The binder covered a mostly helical surface of a GrpB family protein from Micrococcales, taking in a short stretch of strand and nearby loops. Charged side chains lay there alongside histidines and small nonpolar patches. The binder was a nanobody (VHH), numbered here sequentially along its chain rather than by an antibody scheme.

Target sequence: MIELSGHRTEWAEAFRLEAARLTAALHTEVDAIEHIGSTAVPGLVAKPIIDLAARASDGTDPRALGPLLVELGYDPKPAGPTTHAVYARSDGSRRTHLLHVFTADDWEHCNQRLFRDKLLHDASAVRRYQDLKLGLAAAHDDGRAYTAAKLPLIEELLNEERAARGLPPTTAWDK

Starting nanobody: QVQLQESGGGLVQPGGSLRLSCAASGTIFSFELMGWYRQAPGKERELVASISSSGYTRYAESVEGRFTISRDNVKNTLYLQMNSLKPEDTAMYYCRDAYDDSWGQGTQVTVSS

Modelled complex:
């Protein structure tokens, strides 16, 4: 079942608490942490999963952080994207956090931050994305089908932001 | 929670300049997207300028070329340099942190002939 929650102001605090934990454990390995994903956007319904983006320091391999992150309850997500490393934290069977780690070279224009910024400044885009998510959640029981059905709108909105910044279009998977 | 305090407003003649400041305080200064908005009496609040965490800026068409948004991450301060001011720039100016959906209390700018 696809479980969407109305936007909760507590999500920003949840991000800040986790960012502090990660900063303490990874202070030499990462040098920036930002809130991304739907929980970073006021007024947007979301699964209650906190997505974080981290910039790896020079010389740090994003995919080599598993030993440090296991102490914080994160495991590598082997079926994740090939463009960056993803680690997942769960409470029992419930996913609570996803940590996305990028090289410094990939950080400035990573799709996750661009999509977040698009939604933060474009209220019409937020309404369109929210309506789509609500419609798809009512129509799908399968999380993979739900995620796949969102991709065309995500790509459209992402490419609008990329065009505004003078960047070439992309078909990158968001999430 | 981020708290925002604007300053630098005032009375100025047409063609003059002002520099608005917005001091941010709180637990984490999350500057993913910061902006200046303004509201004239009887009108809706409108975006004037915004700046992303990567430094990408946007401006309302009516102020482009005259206003400049900038940020100082060391001082946790957002600025709006307003040049070539016109009577239609008269408004209450608000600082906003879009991530936290937080607003300052505003600073008045009055451009009088």
């Amino acid at each position: 079942m696809i479980e969407l929650s109305g936007h909760r102001t507590e999500w920003a605090e949840a991000f800040r608490l986790e960012a502090a934990r990660l900063t303490a454990a990874l202070h030499t390995e990462v040098d920036a942490i930002e809130h991304i994903g739907s929980t970073a956007v006021p007024g947007l319904v979301a699964k209650p999963i906190i997505d974080l983006a981290a910039r790896a320091s020079d010389g740090t391999d994003p995919r080599a952080l598993g030993p440090l992150l296991v102490e914080l309850g994160y495991d590598p997500k082997p079926a994740g994207p090939t463009t960056h490393a993803v680690y997942a934290r769960s409470d029992g069977s419930r996913r609570t956090h996803l940590l996305h780690v990028f090289t410094a070279d990939d950080w400035e224009h990573c799709n996750q931050r661009l999509f977040r910024d698009k939604l933060l400044h474009d209220a019409s885009a937020v309404r369109r994305y929210q309506d789509l998510k609500l419609g798809l959640a009512a129509a799908h029981d399968d999380g993979r089908a739900y995620t796949a059905a969102k991709l065309p709108l995500i790509e459209e909105l992402l490419n609008e932001e990329r065009a505004a910044r003078g960047l070439p279009p992309t078909t990158a998977w968001d999430k | 929670q981020v708290q925002l305090q604007e300053s630098g407003g005032g009375l100025v003649q047409p063609g003059g300049s002002l520099r608005l400041s917005c001091a941010a305080s709180g637990t984490i200064f999350s500057f993913e997207l910061m902006g200046w908005y303004r509201q004239a009496p009887g009108k809706e609040r409108e975006l004037v300028a915004s700046i992303s965490s990567s430094g990408y800026t946007r401006y309302a068409e009516s102020v482009e070329g005259r206003f400049t948004i900038s940020r100082d991450n060391v001082k946790n301060t957002l600025y709006l340099q307003m040049n070539s001011l016109k009577p239609e720039d008269t408004a209450m100016y608000y600082c906003r942190d879009a991530y936290d959906d937080s607003w300052g209390q505003g600073t008045q700018v009055t451009v009088s002939s």

All structures and shifts in binding were computed, and none was confirmed by measurement. Each trial changed the best design so far, called the parent, and was compared with it.

## Trial 1: Ser52Tyr

With Ser52Tyr installed in CDR2, the binder was predicted to be about equivalent to the parent. Serine had only grazed target Asp117 and Arg165, while tyrosine rested against Asp117. The extra bulk appeared to be tolerated without adding much, and the change was not kept.

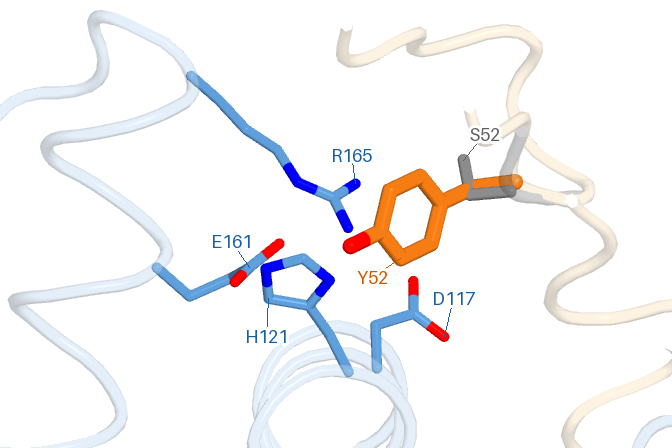
Ser52Tyr near target Asp117, His121, Glu161 and Arg165, with the old side chain gray, the new one orange and target residues blue. Dashes in these pictures mark polar contacts in a single prediction; the text goes by what most predictions agree on, which may be fewer bonds.

## Trial 2: Tyr56Trp/Ala98Met

The Tyr56Trp/Ala98Met variant was predicted to associate more readily than the parent. In CDR2, tryptophan kept tyrosine's contact with target Arg165 but lost its hydrogen bond to the Ala164 backbone. In CDR3, alanine had lain against target Leu120, and the longer methionine reached His121. Binder Ser50 and Ser54 gained hydrogen bonds to target His121 and Arg113, respectively. This trial could not divide the credit between the changes, and both were carried forward.

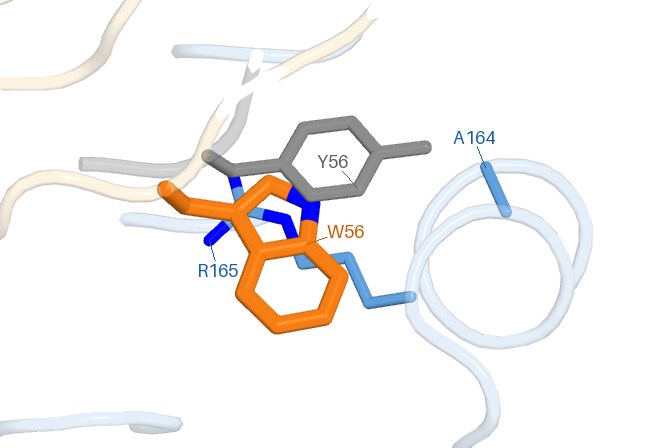
Tyr56Trp with target Ala164 and Arg165.

## Trial 3: Arg58Tyr

Against the target, the Arg58Tyr variant performed far worse than the parent in the predictions. This CDR2 arginine had lain against target His121, hydrogen-bonded to it and formed a salt bridge with Glu161, despite the like charge of Arg165 nearby. With tyrosine, the binder could not be placed reliably. A neutral ring probably could not replace the charge pair, and arginine stayed.

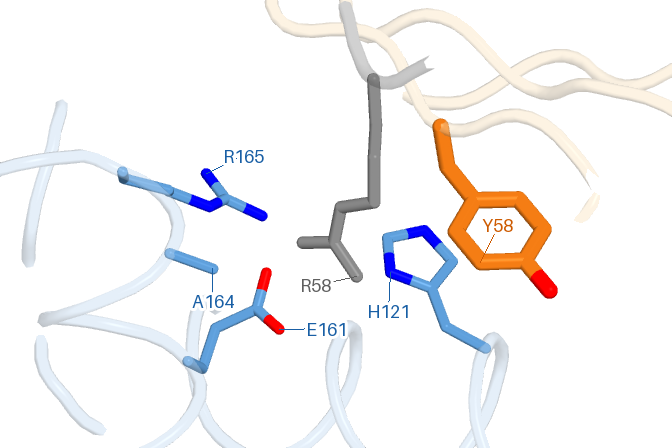
Arg58Tyr with target His121, Glu161, Ala164 and Arg165.

## Trial 4: Leu33Gln

The binder with Leu33Gln, in CDR1, was expected to bind less avidly than the parent. Leucine had covered target Leu120 and His121. Glutamine kept Leu120 and hydrogen-bonded to the Asp117 backbone, but left His121. Binder Ser50 also lost His121, and Ser53 lost its hydrogen bond to target Glu34. The new polar bond apparently did not repay the lost packing, and the change was dropped.

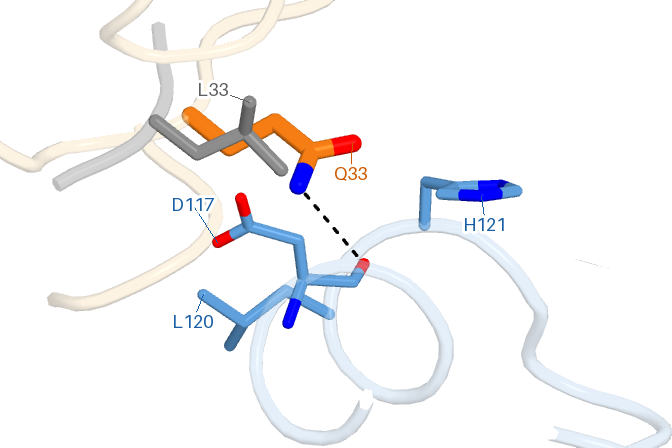
Leu33Gln with target Asp117, Leu120 and His121.

## Trial 5: Arg58Asn

Arg58Asn greatly weakened predicted affinity and was discarded. Where the CDR2 arginine had engaged target His121 and Glu161, asparagine left the model with no dependable binding position. It can form hydrogen bonds, but it is short and uncharged, which again suggested that reach and positive charge mattered.

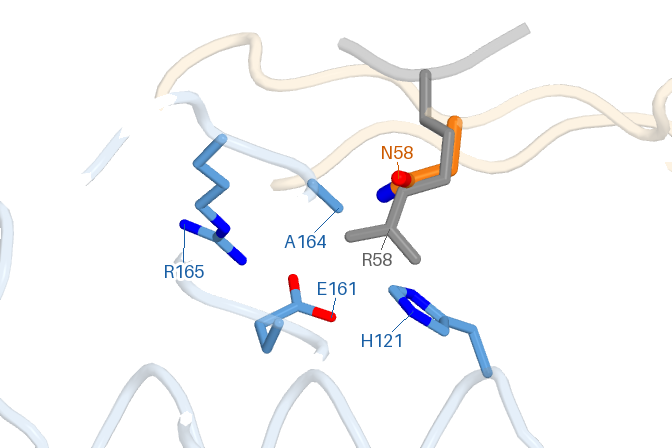
Arg58Asn with target His121, Glu161, Ala164 and Arg165.

## Trial 6: Leu33Tyr

With Leu33Tyr installed, the binder was predicted to be far superior to the parent. The CDR1 tyrosine kept leucine's contacts with target Leu120 and His121 and extended to Asp117. Binder Phe31 gained contact with target Arg116, although Ser50 lost His121 and Ser53 lost a hydrogen bond to Arg113. Taken with the glutamine result, this suggested that the helix face rewarded a broad surface more than polarity alone. The variant became the parent.

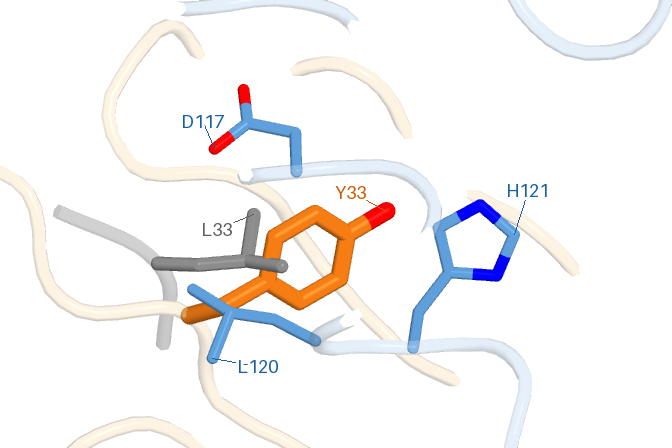
Leu33Tyr with target Asp117, Leu120 and His121.

## Trial 7: Ser54Asp

The Ser54Asp variant was predicted to associate about as readily as the parent. The CDR2 serine had only brushed target Arg165. Aspartate formed a salt bridge with target Arg113 but also came close to the negative Glu34. Attraction and repulsion may have cancelled, and serine was retained.

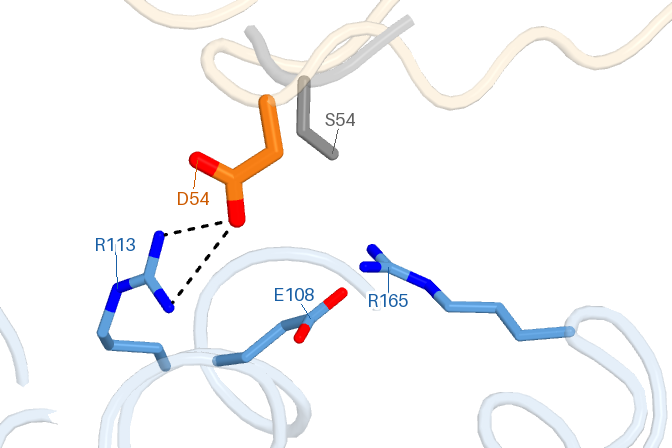
Ser54Asp with target Glu108, Arg113 and Arg165.

## Trial 8: Glu32Leu

In the predictions, the Glu32Leu variant performed far better than the parent and replaced it. The CDR1 glutamate had held no lasting target contact, and leucine only skimmed target Arg16, so direct contacts did not explain the gain.

The binder did shift, however. Its Phe31 left target Glu34 and Arg116 for Ala19, its framework Val2 and CDR1 Thr27 settled against Arg16, and its Tyr99 left Ala12. Removing a charge that had sat near target Glu34 in the starting design may have allowed this arrangement.

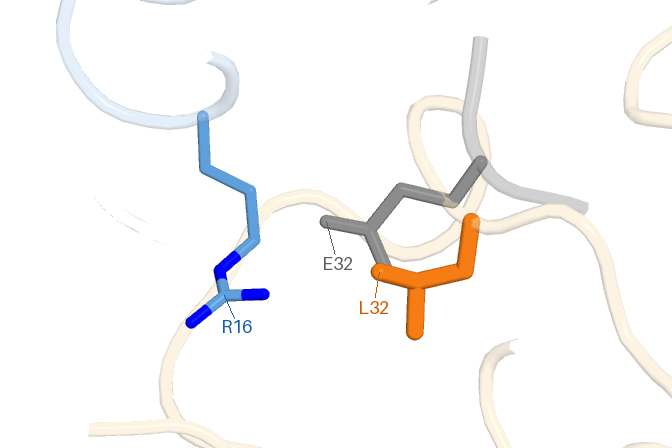
Glu32Leu with target Arg16, the old binder laid onto the new pose.

## Trial 9: Arg58Glu

The binder with Arg58Glu was expected to bind far less avidly than the parent. The CDR2 arginine had still lain against target His121 and paired with Glu161, and the charge reversal left the binder's placement uncertain. Glutamate might in principle have paired with target Arg165, but losing the salt bridge and facing Glu161 with a like charge probably counted for more. The parent stood.

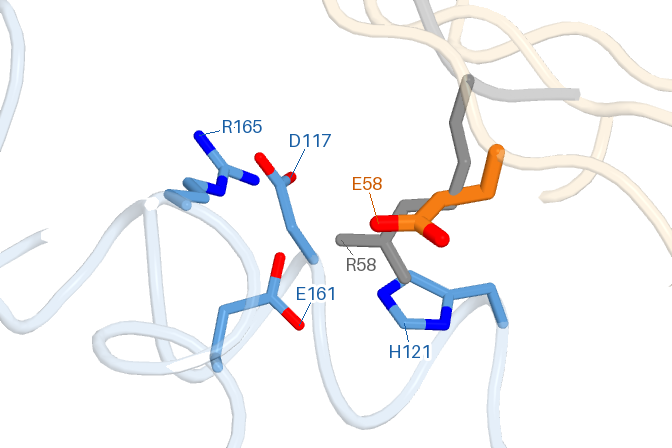
Arg58Glu with target Asp117, His121, Glu161 and Arg165.

## Trial 10: Asp97Glu

Asp97Glu, in CDR3, sharply lowered predicted affinity and was not kept. Aspartate had formed a salt bridge with target Arg16, whereas glutamate yielded no trustworthy model of the complex. The charge was the same, so the extra methylene may have spoiled the geometry of the pair or the shape of the loop.

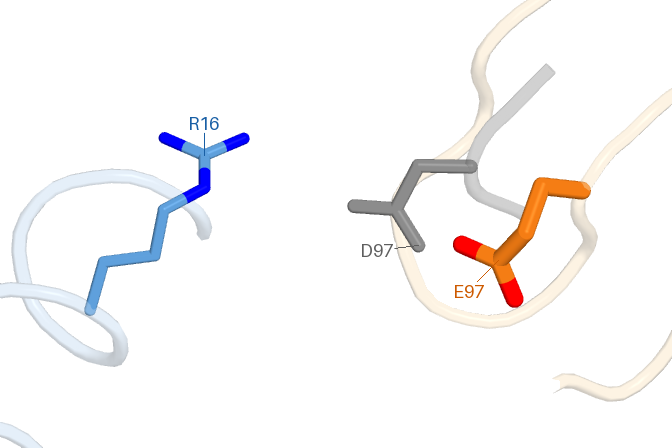
Asp97Glu with target Arg16.

## Trial 11: Ser50Asp/Asp101Gln

With Ser50Asp/Asp101Gln installed, the binder was predicted to be far inferior to the parent. In CDR2, Ser50 was again touching and hydrogen-bonding to target His121 in the parent, and aspartate did the same. In CDR3, Asp101 had lightly touched target His7, Thr9 and Pro42, while glutamine leaned on Pro42.

Elsewhere, binder Val2 and Thr27 lost target Arg16, and Phe31 traded target Ala19 for Ala32. Undoing that packing may have caused the drop, but neither change could be singled out. Both were discarded.

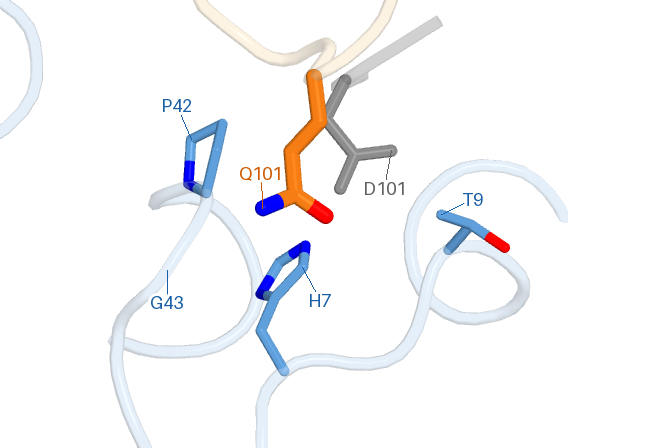
Asp101Gln with target His7, Thr9, Pro42 and Gly43.

## Trial 12: Asp97Asn

The Asp97Asn variant was predicted to associate far less readily than the parent. Asparagine resembles the CDR3 aspartate in size but cannot form its salt bridge with target Arg16, and no convincing complex emerged. Together with the glutamate result, this implied that the position needed both the charge and the short side chain. Aspartate stayed.

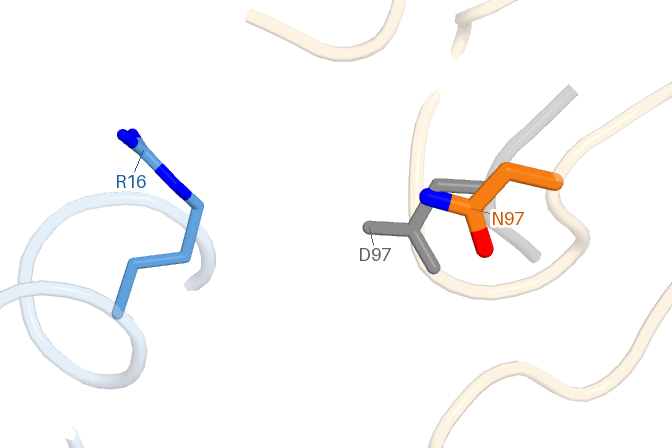
Asp97Asn with target Arg16.

## Trial 13: Phe31Asn

Against the target, the Phe31Asn variant was computed to perform far worse than the parent. The CDR1 phenylalanine had nestled among target Phe15, Arg16, Ala19 and Ala20, while asparagine made only slight contact with Ile33. Binder Val2 and Thr27 also lost Arg16. A small polar amide probably could not anchor the loop on this largely nonpolar patch, and the change was dropped.

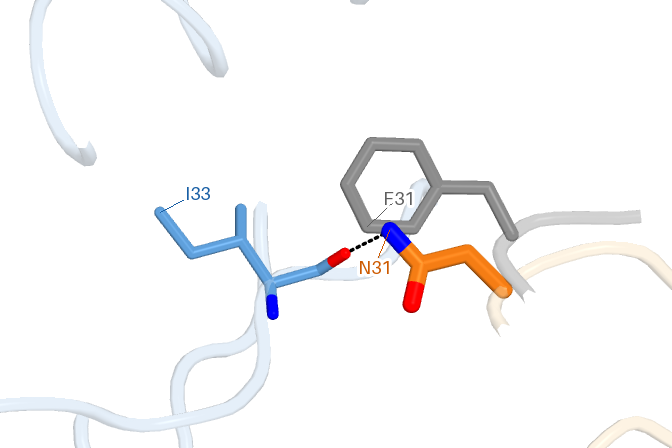
Phe31Asn with target Ile33, the old binder laid onto the new pose.

## Trial 14: Trp56Tyr

The binder with Trp56Tyr, which restored the original CDR2 residue, was expected to bind about as avidly as the parent. Either ring lay against target Arg165. This suggested that Ala98Met had supplied the gain in trial 2, although the binder had changed since then. Tryptophan was retained.

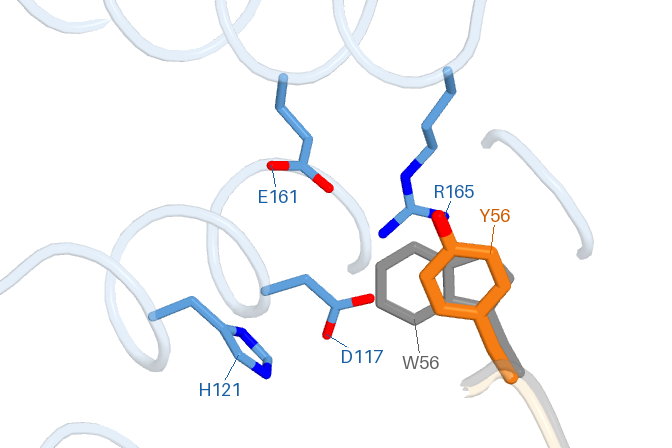
Trp56Tyr with target Asp117, His121, Glu161 and Arg165.

## Trial 15: Ser50Leu/Arg58Ser

Ser50Leu/Arg58Ser, both in CDR2, greatly reduced predicted affinity. Leucine lost serine's hydrogen bond to target His121 and scarcely reached that residue. Serine at 58 held no persistent contact, giving up arginine's hold on His121 and Glu161. Binder Tyr33 and Met98 lost His121 too, and new hydrogen bonds to target Arg16, Ile33 and Glu34 apparently did not compensate. Either change could have contributed, and neither was kept.

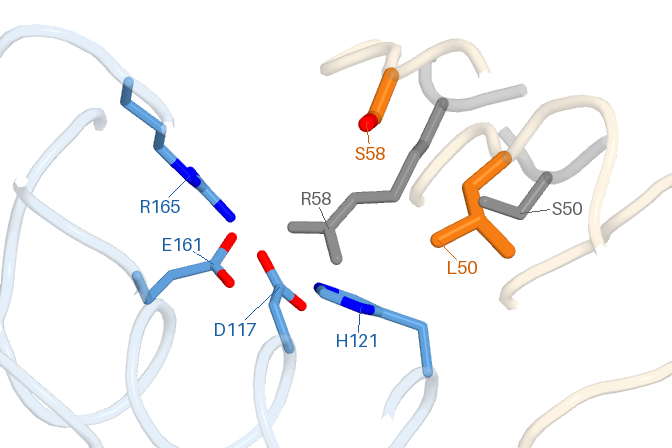
Ser50Leu/Arg58Ser with target Asp117, His121, Glu161 and Arg165.

## Trial 16: Trp56Leu

With Trp56Leu installed, the binder was predicted to be roughly equivalent to the parent. The CDR2 tryptophan had rested on target Arg165, whereas leucine only grazed Asp117 and Arg165. Since tyrosine had also served, the contact between ring and arginine seemed to contribute little. The parent was unchanged.

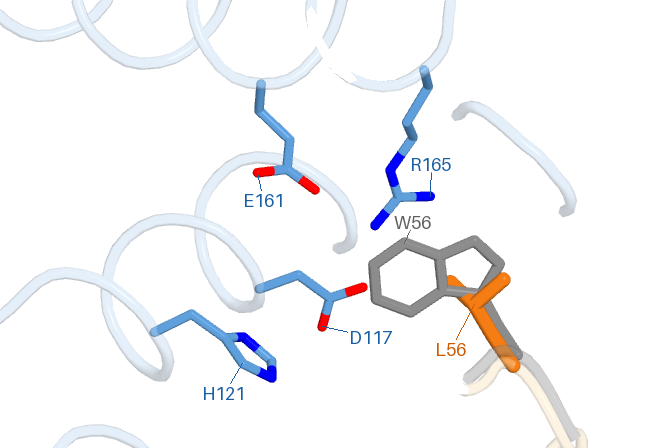
Trp56Leu with target Asp117, His121, Glu161 and Arg165.

## Trial 17: Ser50Ile

The Ser50Ile variant was predicted to associate far less readily than the parent. In CDR2, isoleucine still touched target His121 but could not make serine's hydrogen bond, and binder Tyr33 and Met98 both lost His121. As in the variant carrying leucine here, a bulkier side chain may have crowded its neighbors off the histidine. Serine stayed.

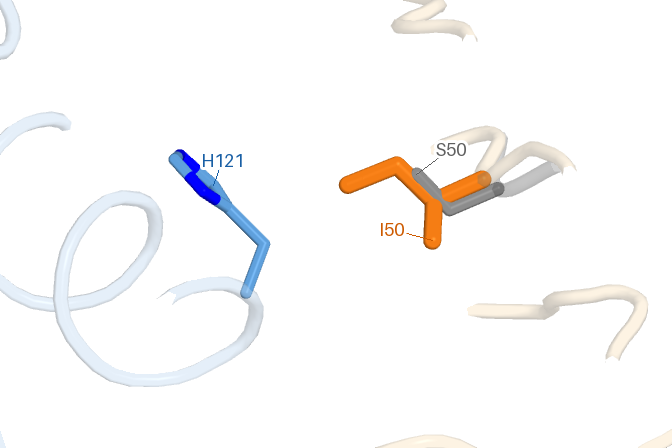
Ser50Ile with target His121.

## The final design

The best design came from trial 8 and carried Glu32Leu/Leu33Tyr/Tyr56Trp/Ala98Met. It was predicted to bind far better than the starting nanobody, and its interface was modelled with confidence.

Final sequence: QVQLQESGGGLVQPGGSLRLSCAASGTIFSFLYMGWYRQAPGKERELVASISSSGWTRYAESVEGRFTISRDNVKNTLYLQMNSLKPEDTAMYYCRDMYDDSWGQGTQVTVSS

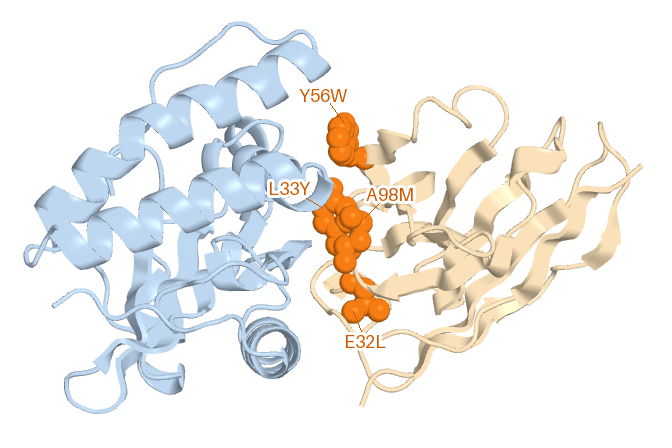
The whole final complex, with the target pale blue, the binder pale orange and side chains that differ from the start as orange spheres.

## What this target wants from a binder

The predictions favored a binder anchored in two regions. Around target Leu120 and His121, they favored a broad aromatic side chain at binder position 33, a small serine at 50 and probably methionine at 98. A long, positively charged arginine at 58 tied this region to target Glu161.

Around target Arg16, they favored a short acid at binder position 97 and a nonpolar ring at 31, lying on the patch formed by target Phe15, Ala19 and Ala20. Leucine was preferred to glutamate at binder position 32, apparently through the pose it allowed. Binder Tyr99 and Asp100 also contacted the target but were never varied, while positions 52, 54 and 56 tolerated the changes tried.

The predictions argued against replacing the binder's Arg58 or Asp97, even with a close relative in the case of Asp97. They also disfavored polar amides at 31 or 33 and bulk at 50, where the binder's side chains had to share target His121.